Nanobody mutations against a nucleoid-associated protein

Our target was a nucleoid-associated protein from Alphaproteobacteria: MSNFFNVLKQAQDLKGKVSELKYKLENTNFVGKDDEGQVEVIVSGKGILLDLNISPECLGDSSLLKKKIREAYNNAKVEADGFSKEEINKVTGGIPLPFDLKSFF

The starting nanobody, numbered sequentially along its chain: EVKLVESGGGLVQPGGSLRLSCAASGSISDFLAIGWYRQTPGKQRDLVADIFSSGRLKYGDSVKGRFTISRDNTKNTVYLQMNSLKPEDTAVYYCYGKLNGYPSYWGQGTQVTVSS

Predicted structure:
């Protein structure tokens, strides 16, 4: 059996797994909130902002609102990043790939 | 379409304990977050505790170390164990859930009163 054929098959199998990972990251969502729960942010597994919900109680103070939005987004990003790290580890087994996987995300 | 119903509130002495339950009419496994808020008269609702879809827990600063949130997915129920209760914990406690694409779900609330 040719080593070339085995390497090609392994590359094709990995490409399929990366495609599934990309789809999963794009279609799994996470919520983050400020410490008081007055602002909610929804992001995808890739960290894309999908939705923002603001309680009326903080609408009268733009400085406070900006702080709470930043807190909520950062907290949503923590959830999304934790998920993406776990899913990437499932594909790679925790071992760095010989090519730039980052370009797929 | 999910209804949340709280129970377990009541009157308790300082230093006492209570356990709140929140029963959901449907599956809670798809919630992005589920947990508890509380409101005292004349004040804003404050976060008490959340469970995120990741399994991560978050507590309000005033309840850390005293309250424990948990859930039982087979019973579609979220629990709040409240220990070392203080008069400042007196509030209406609301169960809360966030399902993607819907407004937040809120229960009707259960009164907790901590008084001698």
């Amino acid at each position: 059996m040719s080593n070339f054929f085995n390497v090609l098959k392994q590359a094709q199998d990995l490409k399929g797994k990366v495609s599934e990972l990309k789809y999963k990251l794009e279609n799994t969502n996470f919520v983050g909130k400020d410490d008081e729960g007055q602002v909610e942010v929804i992001v995808s597994g890739k960290g894309i902002l999908l939705d923002l919900n603001i309680s009326p109680e903080c609408l009268g103070d733009s400085s406070l609102l900006k702080k709470k939005i930043r807190e909520a987004y950062n907290n949503a990003k923590v959830e999304a990043d934790g998920f993406s790290k776990e899913e990437i580890n499932k594909v790679t087994g925790g071992i760095p790939l010989p090519f730039d996987l980052k370009s797929f995300f | 379409e999910v209804k949340l119903v709280e129970s377990g509130g009541g009157l308790v002495q300082p230093g006492g304990s209570l356990r709140l339950s929140c029963a959901a009419s449907g599956s809670i496994s798809d919630f992005l977050a589920i947990g508890w808020y509380r409101q005292t008269p004349g004040k804003q609702r404050d976060l008490v505790a959340d469970i995120f879809s990741s399994g991560r827990l978050k507590y309000g600063d005033s309840v850390k170390g005293r309250f424990t949130i948990s859930r039982d997915n087979t019973k579609n129920t979220v629990y709040l164990q409240m220990n070392s209760l203080k008069p400042e914990d007196t509030a209406v406690y609301y169960c809360y859930g966030k399902l993607n694409g819907y407004p937040s779900y809120w229960g009707q609330g259960t009164q907790v009163t901590v008084s001698s």

All structures and effects here were predicted by computer and assessed at the binding interface, not measured.

We began with D50L, in the binder's CDR2, where the aspartate formed a salt bridge with target K33. The computed result was weaker binding than the starting design. The variant had no reliable pose, plausibly because leucine offered the lysine no opposite charge.

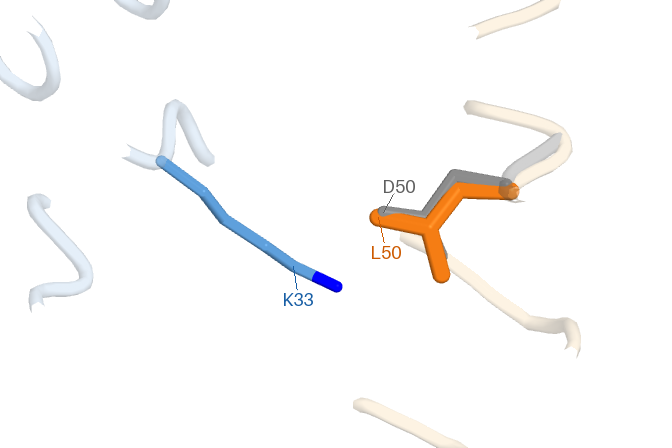
D50L laid onto the earlier pose beside target K33, with the old side chain gray, the new one orange and target residues blue. These views use one predicted model apiece and draw its polar contacts as dashes; the text goes by what most predictions agree on, which may be fewer bonds.

The next step paired S54K in CDR2 with S104K in CDR3. The first serine hydrogen-bonded to target E79, and the second grazed target E40. The pair was a predicted regression from the starting design. It could not be placed with confidence, so putting lysines near glutamates was evidently not enough.

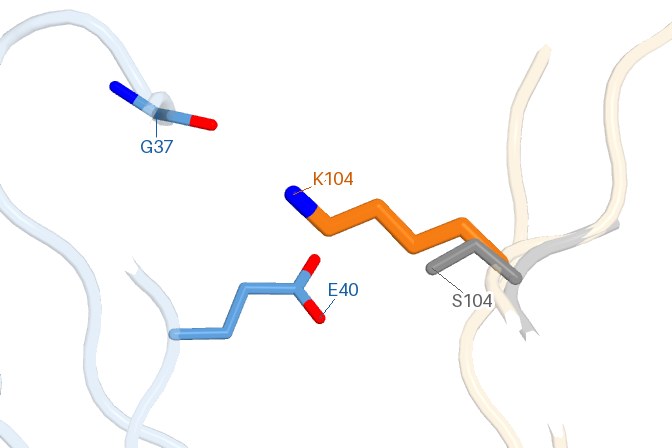
S104K laid onto the earlier pose, with target G37 and E40.

Then came K58M and K98E. Binder K58, in CDR2, brushed target D35 and N75, while K98, in CDR3, brushed target E40, I42 and N53. This variant was probably looser than the start, by prediction. No dependable pose emerged. Both mutations removed positive charge near acidic residues, a possible cause, though their effects could not be separated.

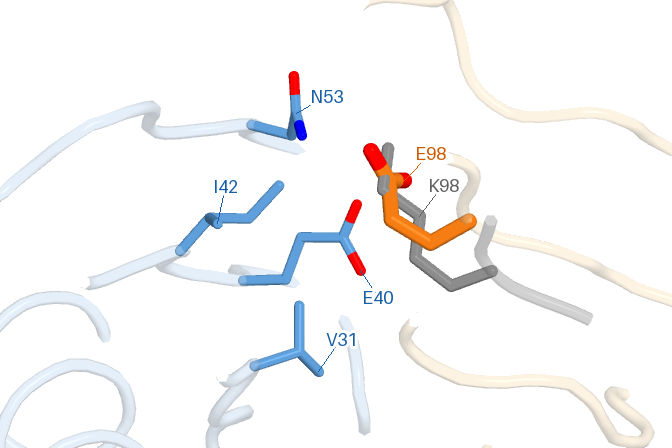
K98E with target V31, E40, I42 and N53.

D50V returned to the aspartate paired with target K33. What it produced in the model was weaker binding. Again the pose was uncertain. Two hydrophobic replacements had now fared alike, suggesting that the charge mattered, and we kept the starting design.

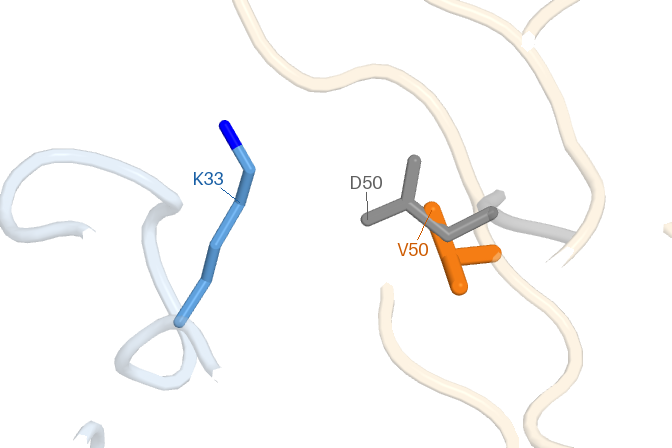
D50V with target K33.

A33S changed a CDR1 alanine that lay lightly against target V31. Computed binding was about the same. The pose shifted, the serine found no lasting partner, and binder S104 gained a backbone hydrogen bond with target N27. The mutation was not kept.

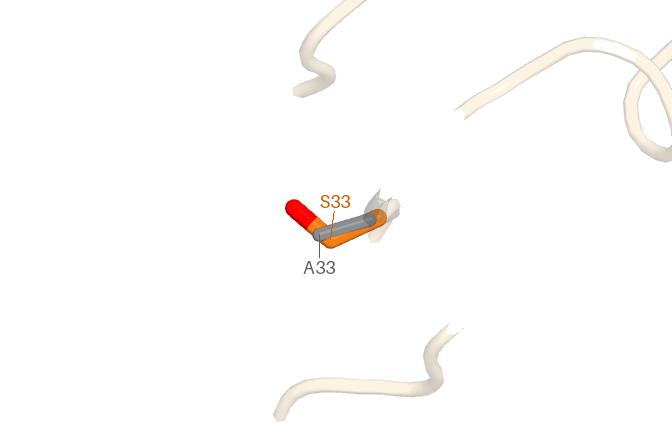
A33S, with the old binder laid onto the new pose and no target residue close enough to draw.

The following step combined A33S with F52Y, at a CDR2 phenylalanine resting on target V31 and E79. The prediction was an improvement, and this became the best design so far. The tyrosine kept those contacts, binder S33 now hydrogen-bonded to target K33, and binder N100 to target N29. Since A33S alone had made little difference, the tyrosine probably mattered, by itself or by helping the serine into position.

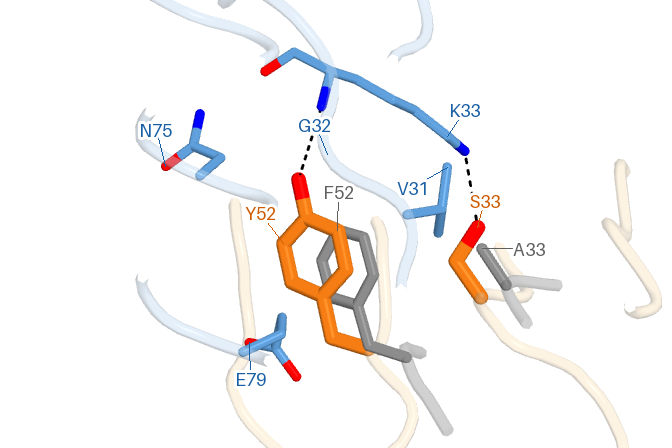
F52Y and A33S with target V31, G32, K33, N75 and E79.

On that background, L32N replaced a CDR1 leucine packed against target V31. Binding was predicted to be far looser. There was no trustworthy pose; a polar amide was presumably a poor neighbor for the valine's nonpolar side chain.

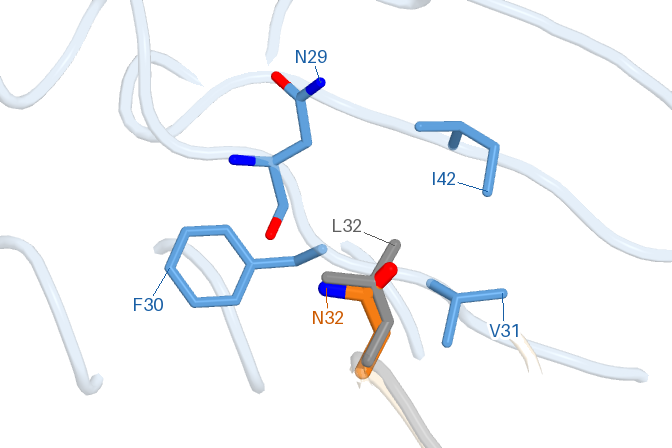
L32N laid onto the earlier pose, with target N29, F30, V31 and I42.

Next we had S33V and S104A, removing the binder serine bonded to target K33 and the one skimming target E40. What they produced was weaker modelled binding. The valine leaned on target V31, the alanine still skimmed E40, and binder Y37 gained a hydrogen bond to target K33. Losing the S33 hydroxyl may have cost more than those contacts repaid, although S104A could have contributed.

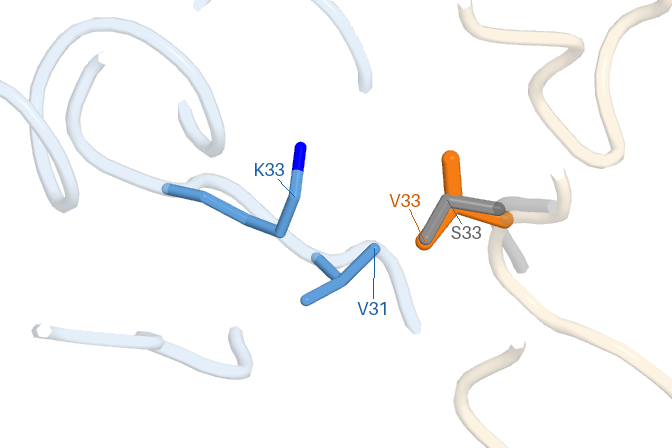
S33V with target V31 and K33.

L32E came with S53G. The leucine sat on target V31, and the serine, in CDR2, made only slight contact with target F30 and E79. Computed binding was much weaker than for the best design so far. The pose was unresolved. A charge against the valine could explain that, but so could a more flexible loop.

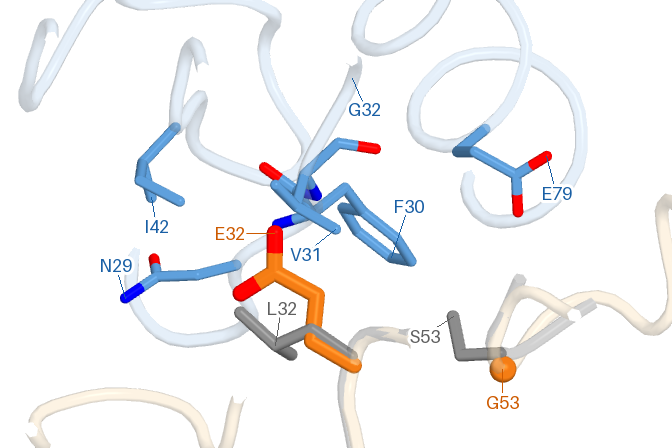
L32E and S53G laid onto the earlier pose, with target N29, F30, V31, G32, I42 and E79.

S53R changed that same serine, at the edge of target F30 and E79. It was a large predicted improvement and was carried forward. The arginine packed against F30 and hydrogen-bonded to the backbone of target N29. Elsewhere, binder L47 met target G37, binder Y52 met target G32, and binder R56 bonded to target N75. Arginine's long chain and hydrogen-bonding tip apparently reached what serine could not, perhaps settling the whole loop.

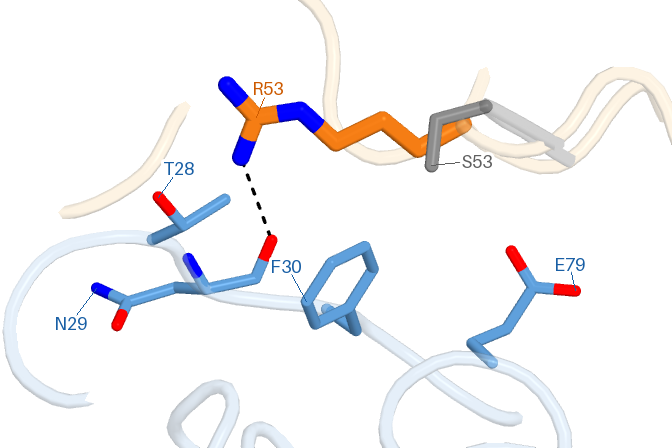
S53R with target T28, N29, F30 and E79.

We then had L32A, shortening the leucine on target V31, and G101I, at a CDR3 glycine with no regular target contact. In the prediction, the pair was probably indistinguishable from the best design so far, which we retained. The alanine still touched V31, and the isoleucine lay against target L50 and D51. Binder S33 and R53 gained packing on target V31 and T28, respectively, but binder D61 came near the like-charged target D35. Gains and losses may have cancelled.

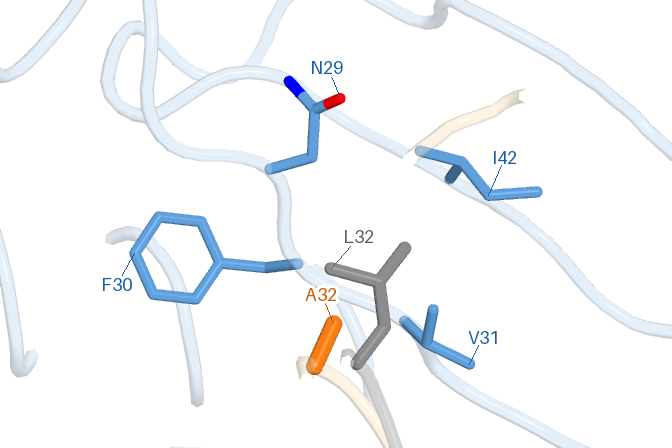
L32A with target N29, F30, V31 and I42.

Y52N replaced a binder tyrosine that covered target V31, G32 and E79 and hydrogen-bonded to the backbone of target K33. What it produced was far weaker predicted binding. The nanobody adopted a different pose, with the asparagine just reaching target N53. The small amide probably could not replace the ring's broad packing surface.

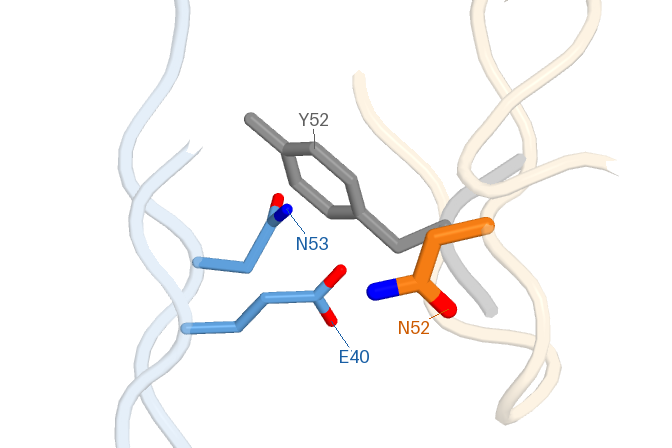
Y52N, with the old binder laid onto the new pose, beside target E40 and N53.

D50H and R53K altered the binder's salt bridge to target K33 and its arginine on target N29 and F30. Computed binding fell sharply. No convincing pose was found. Losing the aspartate fitted the earlier results at that position, so we could not tell whether lysine might stand in for arginine.

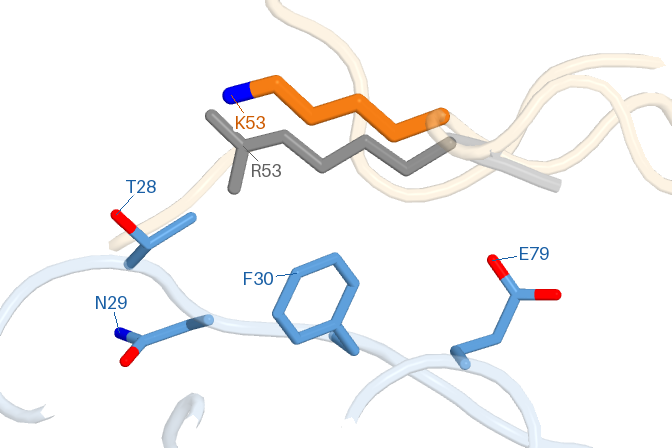
R53K laid onto the earlier pose, with target T28, N29, F30 and E79.

R56I arrived with Y96W. Binder R56, in CDR2, worked along a target helix, hydrogen-bonding to N75, packing on V78 and forming a salt bridge with E79. Binder Y96, in CDR3, hydrogen-bonded to target E40. The pair was a large predicted regression. The isoleucine only grazed V78 and E79, and the tryptophan packed on target K33 instead of bonding to E40. Binder R53 also lost target F30, and binder K58 lost a salt bridge to target D35. Both mutations had traded polar bonds for nonpolar contact, and either could have been responsible.

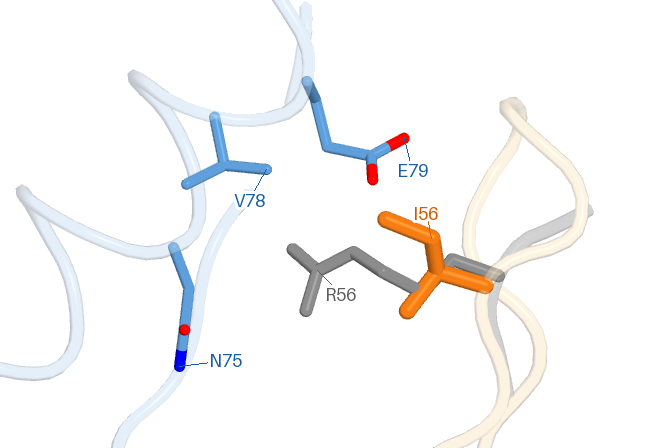
R56I with target N75, V78 and E79.

L32A was next paired with Y52S, shrinking two binder residues that lay on target V31; the tyrosine also reached target G32, K33 and E79. Binding was predicted to be much looser. The variant had no secure pose. Because L32A had been tolerated alongside G101I, and Y52N alone had been costly, the missing ring was the likelier cause.

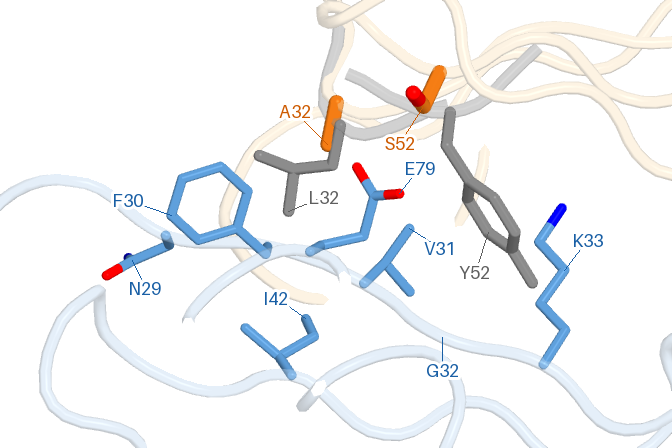
Y52S and L32A laid onto the earlier pose, with target N29, F30, V31, G32, K33, I42 and E79.

G101I and Y102S changed neighboring CDR3 residues, neither in steady contact with the target. What they produced was tighter modelled binding, and both were kept. The isoleucine packed against target D51, while the serine stayed free. Binder L32 gained packing on target F30 and binder Y96 on target E40, and binder D46 hydrogen-bonded to target Q38. The isoleucine may have extended the interface, but neither mutation was tested alone.

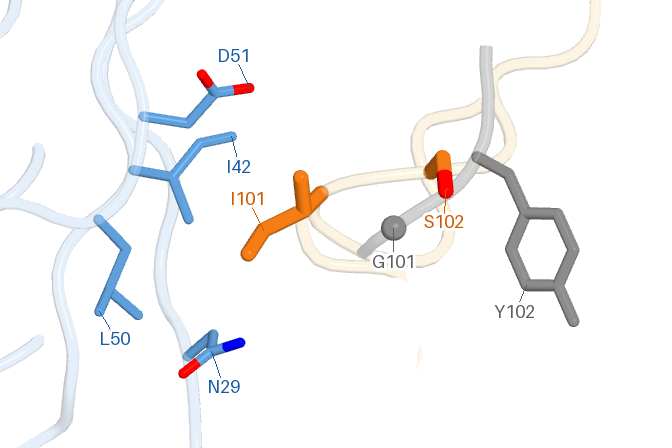
G101I and Y102S with target N29, I42, L50 and D51.

That design, carrying A33S, F52Y, S53R, G101I and Y102S, was the best overall, with a confidently modelled interface and predicted binding far better than the start: EVKLVESGGGLVQPGGSLRLSCAASGSISDFLSIGWYRQTPGKQRDLVADIYRSGRLKYGDSVKGRFTISRDNTKNTVYLQMNSLKPEDTAVYYCYGKLNISPSYWGQGTQVTVSS

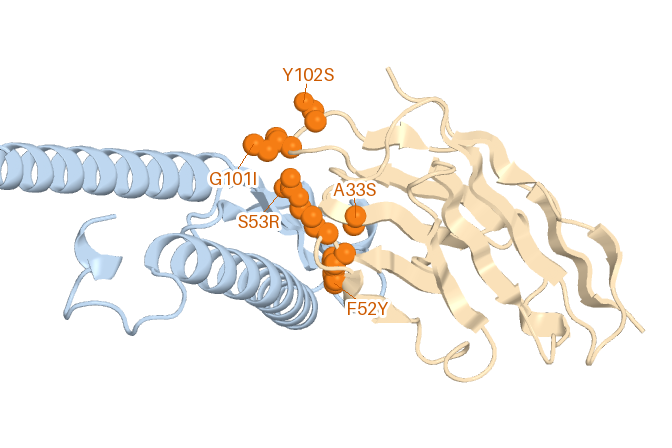
The final complex, with the target pale blue, the binder pale orange and side chains that differ from the start as orange spheres.

So what did this target want? The predictions favored a close fit along its strand from N29 to K33. On the binder, that meant a nonpolar side chain at 32, preferably leucine, an aromatic ring at 52, preferably tyrosine, and arginine at 53, the largest gain from a single mutation. Target K33 was best served by the negative charge of binder D50, with hydrogen bonds from binder S33 and Y37.

Around that core, the favored design met target E79 with binder S54 and R56, target E40 with binder Y96 and K98, and target D51 with binder I101, kept together with S102. The evidence for these positions came from paired mutations and was less direct. The predictions argued against removing the charge at binder position 50, putting a polar residue at 32, shrinking the ring at 52, or giving up established polar bonds for hydrophobic bulk.